The site on the PTS sugar transporter subunit IIB from Bacillota posed a mixed chemical problem: a binder had to cover exposed hydrophobic side chains on a helix while accommodating the charges and backbone groups of a neighbouring loop.

Target sequence: MEIGLIRVDSRLIHGQVITKWLNYSKANVIVVVDDELSKDSFMSEIYTASAPNGIVVEILSIDDFMKNTVTHKYSNKRLLILLKNIETVYELYLRQFKMKHIQLGGLPSGVGKKAIYKAIYLNEEEINKLRDIANSGVYIDMQVIPEDTKSDLMKMIK

Starting minibinder, 86 residues: STELEEIQKFFDALVNGESLGGLSEEEMYERAAKHARKLFKKIKKKFPKMSEEEVKKRVKNAMIRLGKDAGLTEKQAQKIVARIFQ

Modelled complex:
């Protein structure tokens, strides 16, 4: 199993994910890890039916994703992993899923959230979770679109 | 671009008060309706035993969810999707 990109994006599969981030990551499988969406078979089919030719889209619960990472299911596969929010990536971290790099994409404003970089907003709880992940040795950057300059999260929140 | 991407762009433009590539509001709705019809056909193929009326209802509900994900209220998304399918 190879990880092409782990992207946190509140919209999951939207606009640039299918065309630009898929090509950038050189992935051949898109895996959405989201407990709520994985239980909605009709909505999952809408996302799957919209996949480009030759690209597999899977929508999995956290439990099913973690199970798949310890089997041979993703042998010879390069994954684009999409997560809706910081809570989900933190749960993967707590379950000891090995990550080297996490990209933050669009995360909307809200109560208690501050603008960190472009259209990426975080509250203090999310920042603390990301700091825990980064302190374990994971590189976390921010890039809403491929044309953006990458920005190191830890340099922006220190 | 996929039908999903095009529908998402439509909702993003409405939420931001923007035009898609200089299109009028009416042209934006016509384009969204075209993509919704293509999505309906793809979904119907995957659920051949489901009635057309049930597939249409579920596609409408999914589009309402996509509108809410873009920042619309439930009422706003319902009104916009109703206009797309009129």
């Amino acid at each position: 199993m190879e990880i092409g990109l782990i992207r946190v994006d509140s919209r999951l599969i939207h606009g640039q994910v299918i065309t630009k981030w898929l090509n950038y990551s050189k992935a051949n499988v898109i895996v959405v890890v989201d407990d709520e969406l994985s239980k909605d078979s009709f909505m999952s089919e809408i996302y799957t039916a919209s996949a480009p030719n030759g690209i597999v889209v899977e929508i999995l619960s956290i439990d099913d994703f973690m199970k798949n990472t310890v089997t041979h299911k993703y042998s010879n596969k390069r994954l684009l992993i999409l997560l809706k929010n910081i809570e989900t990536v933190y749960e993967l971290y707590l379950r000891q899923f090995k990550m080297k790099h996490i990209q933050l994409g669009g995360l909307p404003s809200g109560v208690g959230k501050k603008a960190i970089y472009k259209a990426i907003y975080l509250n203090e709880e999310e920042i603390n979770k990301l700091r825990d992940i980064a302190n374990s040795g994971v590189y976390i950057d921010m890039q809403v679109i491929p044309e953006d300059t990458k920005s190191d999260l830890m340099k922006m929140i220190k | 671009s996929t039908e999903l991407e095009e529908i998402q762009k439509f909702f993003d433009a409405l939420v931001n008060g923007e035009s898609l590539g200089g299109l009028s509001e009416e042209e934006m709705y016509e384009r969204a309706a075209k993509h919704a019809r293509k999505l309906f056909k793809k979904i119907k193929k995957k659920f051949p035993k489901m009635s057309e009326e049930e597939v249409k209802k579920r596609v409408k509900n999914a589009m309402i969810r996509l509108g809410k994900d873009a920042g619309l209220t439930e009422k706003q998304a319902q009104k916009i999707v109703a206009r797309i399918f009129q």

All structures and effects on binding were computational calls, drawn from how a prediction model judged the interface, and none was measured. Each mutant was made from the template, the best design up to that point, which changed only where stated. All mutations were in the binder.

D12->I replaced a helix 1 aspartate that formed a salt bridge with target R11. The mutant was predicted to bind worse. It could not be placed reliably on the target, plausibly because isoleucine left the arginine without its charge partner.

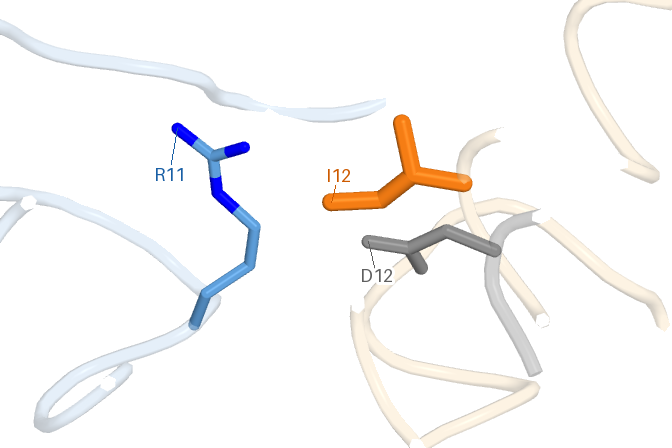
D12->I beside target R11, with the old side chain gray, the new one orange and the target in blue. In every panel, a dashed line is a polar contact in that particular model; the text follows the consensus of the predictions, so the two can differ.

R65->E reversed the charge of a helix 3 residue that paired with target D40 and lay against target M43. Predicted affinity was essentially unchanged, and the template was retained. E65 made no persistent contact, while binder T2 reached target A51 and P52. The arginine's contacts appeared dispensable.

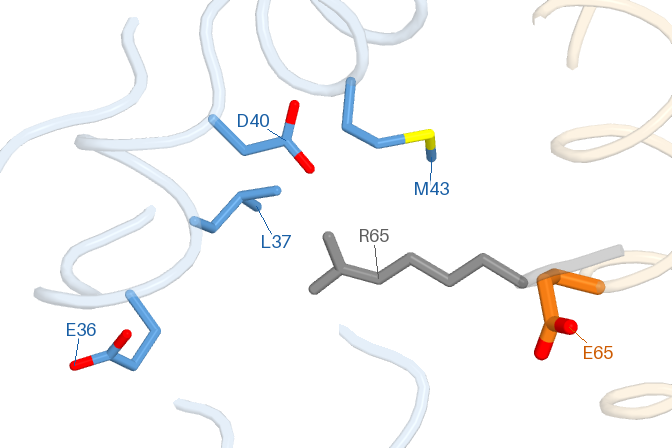
R65->E with target E36, L37, D40 and M43.

L39->Y/R58->Y altered a helix 2 leucine that grazed target I46 and S50 and a helix 3 arginine that rested on target F42. The modelled interface deteriorated sharply. No dependable pose emerged; either ring might have crowded the target helix.

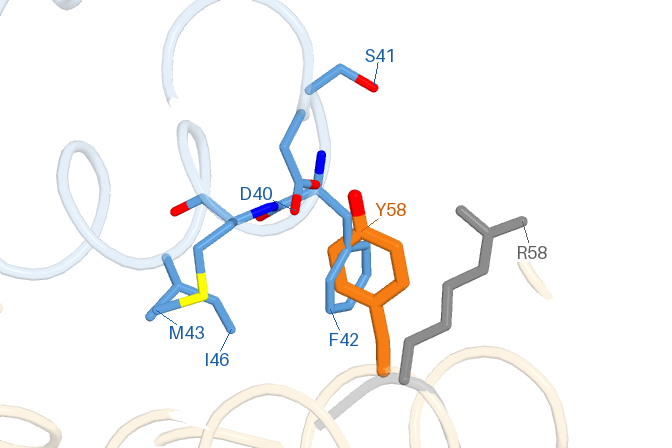
R58->Y, overlaid on the earlier design's pose, with target D40, S41, F42, M43 and I46.

E5->R/L66->M changed a helix 1 glutamate lying against target G15 and a helix 3 leucine at the fringe of target M43 and Y47. The pair was computed to be strongly unfavorable. The binder's placement became uncertain, possibly through the charge reversal, although the mutations were not separated.

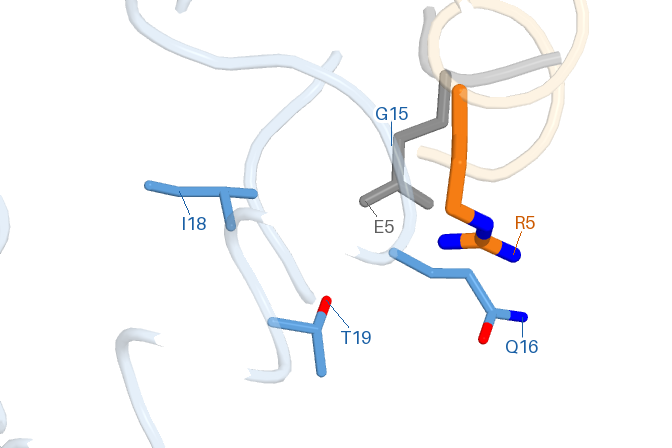
E5->R with target G15, Q16, I18 and T19.

I43->Q put an amide in helix 2, where isoleucine contacted target F42 and I46. Predicted affinity rose greatly, and this mutant became the template. Q43 kept both contacts and hydrogen-bonded to target E45. Binder M50 and V55 closed onto target F42 and binder L4 onto target I46, although binder R65 lost its salt bridge. Glutamine probably suited this border of the hydrophobic patch, offering methylenes for packing and a polar tip for the acid.

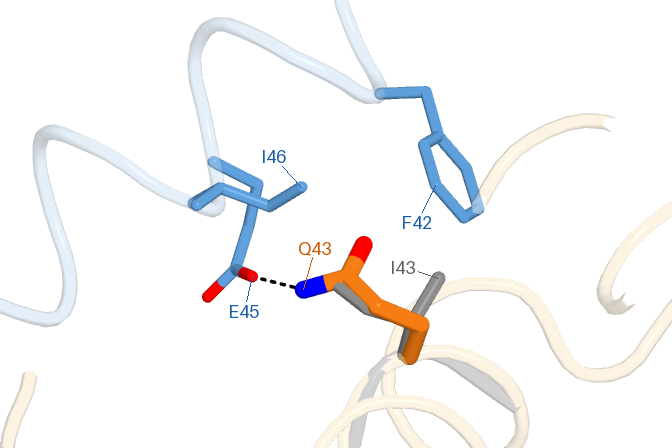
I43->Q, with the old binder overlaid on the new pose, beside target F42, E45 and I46.

L4->T/M50->W shortened a helix 1 leucine nestled against target I46, Y47 and S50 and enlarged a loop methionine touching target F42. The mutant was predicted to bind worse. W50 still met target F42, but T4 no longer reached target Y47. Binder D69 gained a hydrogen bond to that tyrosine, whereas binder E5, D12 and Q43 lost contacts. Threonine may have anchored helix 1 less well, though tryptophan could also have contributed.

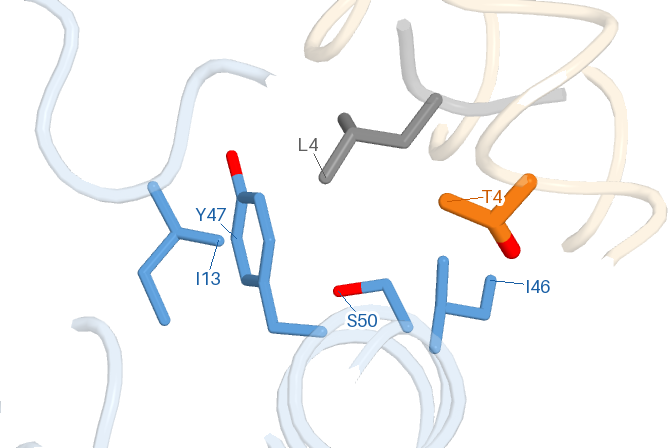
L4->T with target I13, I46, Y47 and S50.

R58->Y/D69->Q replaced the arginine on target F42 and a helix 3 aspartate that made a backbone hydrogen bond to target S10 and a salt bridge with target K84. Predicted affinity fell steeply. Without a well-defined complex, added bulk and lost charge both remained possible causes.

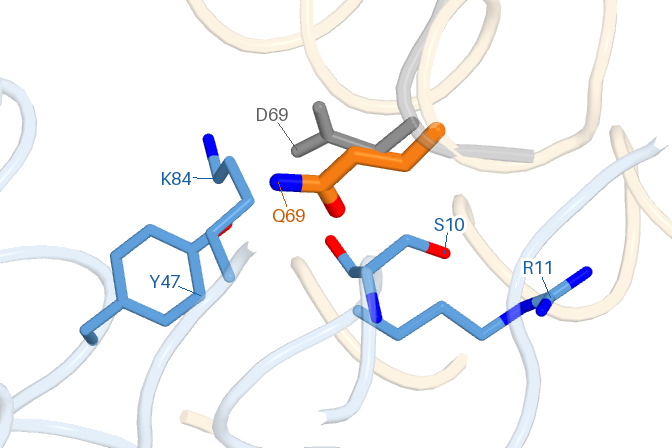
D69->Q, superimposed on the earlier design's pose, with target S10, R11, Y47 and K84.

D69->T changed only that partner of target S10 and K84. It was computed to be highly unfavorable. No reliable binding mode was found, suggesting that the position needed an acid or tolerated a β-branched residue poorly within its helix.

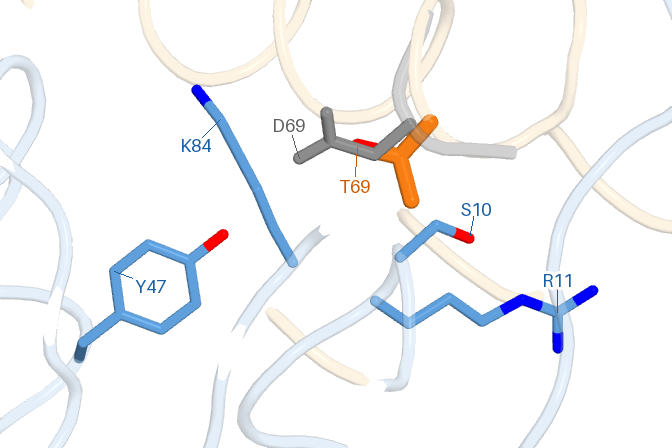
D69->T with target S10, R11, Y47 and K84.

E5->N substituted a shorter, neutral side chain for the glutamate against target G15. The mutant was predicted to bind much worse, and its pose was unresolved. Glutamate's modest contact did not explain so large an effect; its charge, also lost with arginine, may have mattered.

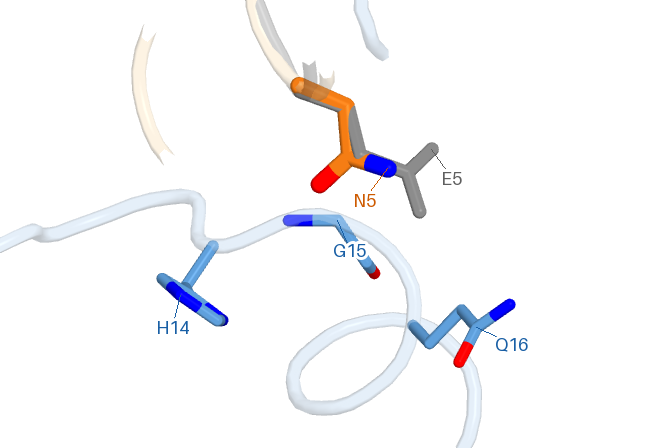
E5->N, overlaid on the earlier design's pose, with target H14, G15 and Q16.

Q43->V replaced the glutamine that lay on target F42 and I46 and bonded to target E45. The modelled interface deteriorated markedly. V43 touched only target F42, which lost its contacts with binder V55 and V59. Like the original isoleucine, valine apparently lacked the reach and polar tip suited to this position.

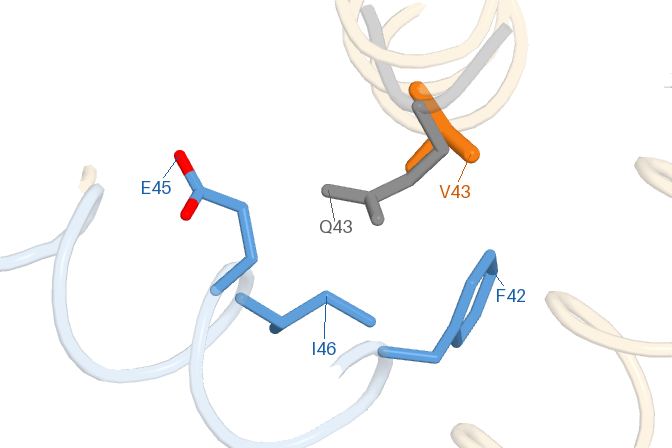
Q43->V with target F42, E45 and I46.

L4->Y introduced an aromatic ring where leucine met target I46, Y47 and S50. Predicted affinity dropped substantially. The binder had no trustworthy placement, perhaps because tyrosine was too large for the space.

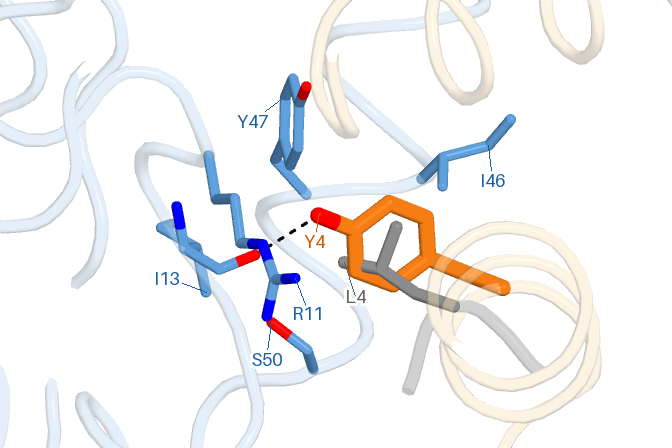
L4->Y with target R11, I13, I46, Y47 and S50.

R58->K exchanged the arginine against target F42 for another cation. The mutant was predicted to bind better and became the template. K58 preserved that contact, while binder Q43 gained a hydrogen bond to the target F42 backbone and binder D69 one to target Y47. The slimmer lysine may have let the helices settle more closely, consistent with the poor predictions for both mutants carrying Y58.

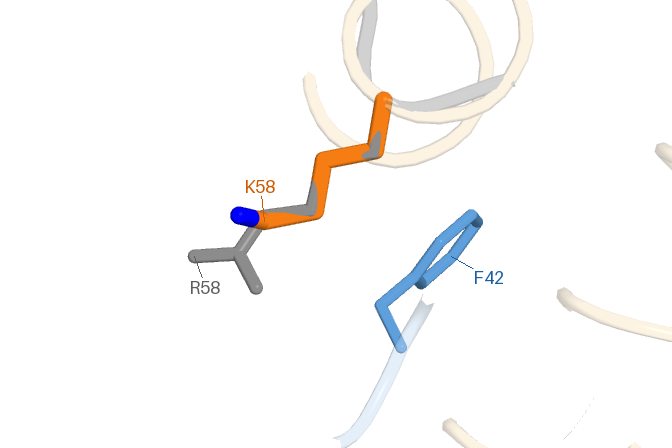
R58->K with target F42.

L4->Y was then made in this template, where leucine contacted target I46 and Y47. It was again computed to be strongly unfavorable. Y4 retained only target I46, binder Q8 lost its hydrogen bond to the target I13 backbone, and binder T2 and L66 parted from target S50 and M43, respectively. The ring seemed to displace its neighbours.

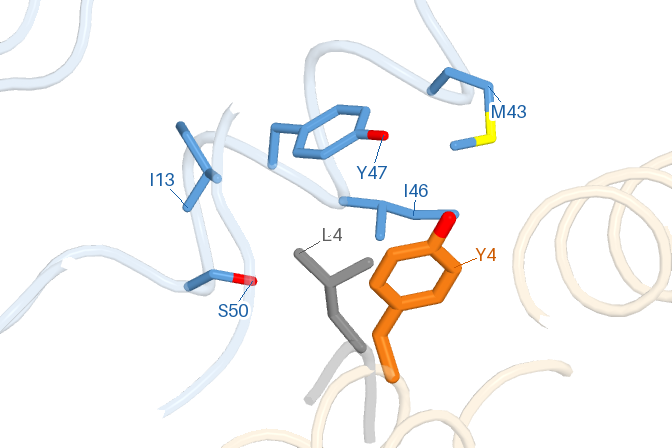
L4->Y with target I13, M43, I46, Y47 and S50.

D69->E/A70->V enlarged adjacent helix 3 residues: the aspartate engaged target S10, Y47 and K84, and the alanine only brushed target P108. The modelled interface improved, and both mutations entered the template. E69 kept the hydrogen bonds and leaned on target S10 and R11 but lost the salt bridge to target K84; V70 also met target R11. Binder E5 and K9 reached target Q16, and binder Q8 bonded to the target G15 backbone, although binder Q8 and Q43 each lost some packing. Better coverage of the target loop was a likely reason, with neither mutation separately creditable.

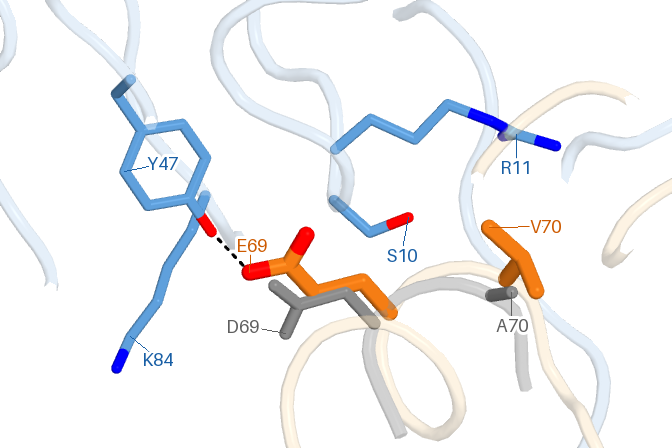
D69->E/A70->V with target S10, R11, Y47 and K84.

L39->S/V59->Y shrank the leucine now resting on target I46 and enlarged a helix 3 valine on target F42. Predicted affinity fell sharply. S39 made no lasting contact, while Y59 spanned both target residues. Binder L4 shifted from target Y47 to A49, and binder Q8 lost its bond to target I13, suggesting that the redistributed bulk pushed helix 1 out of place.

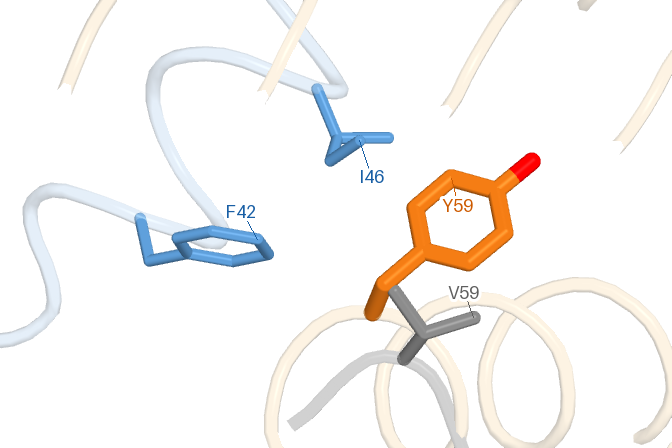
V59->Y with target F42 and I46.

K58->R/R65->E restored arginine against target F42 and replaced an arginine that now paired with target D34, touched target M43 and sat near the like-charged target K84. The mutant was predicted to bind worse. R58 kept its contact and E65 held none, although binder E69 gained a salt bridge with target K84. The earlier single mutants pointed to the reversion at position 58, but losing the pairing with target D34 might also have mattered.

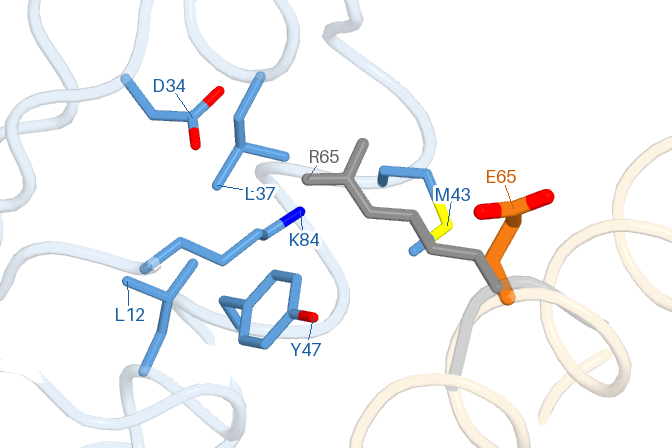
R65->E with target L12, D34, L37, M43, Y47 and K84.

The best design carried I43->Q/R58->K/D69->E/A70->V and was predicted, with a confidently modelled interface, to bind far better than the start.

Its sequence: STELEEIQKFFDALVNGESLGGLSEEEMYERAAKHARKLFKKQKKKFPKMSEEEVKKKVKNAMIRLGKEVGLTEKQAQKIVARIFQ

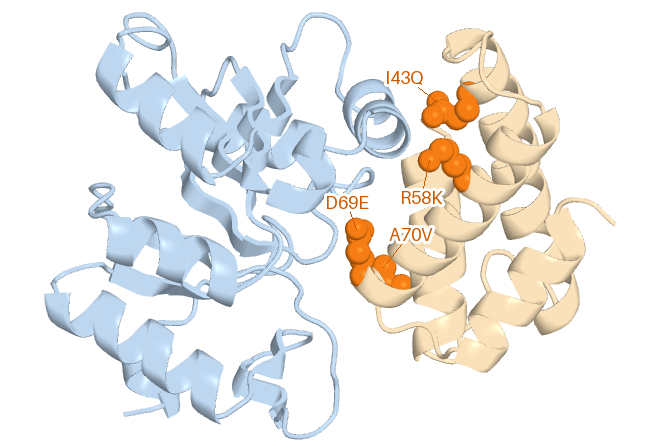
The final complex, with the target pale blue, the binder pale orange and the side chains that differ from the start as orange spheres.

Overall, the predictions favored a binder that surrounded target F42, using binder Q43, F47, M50, V55, K58 and V59, and set a mid-sized hydrophobe, binder L4, against target I46 and Y47. Position 43 preferred glutamine to branched hydrophobes, and position 58 lysine to arginine. Along the target loop, the favored binder offered backbone hydrogen-bond partners through Q8, acids at positions 5, 12 and 69, and V70 alongside E69, with D12 pairing with target R11. The predictions argued against removing those acids or placing tyrosine at position 4 and, on the weaker evidence of double mutants, against shrinking L4 or L39 or adding aromatic bulk at binder positions 39, 50, 58 and 59.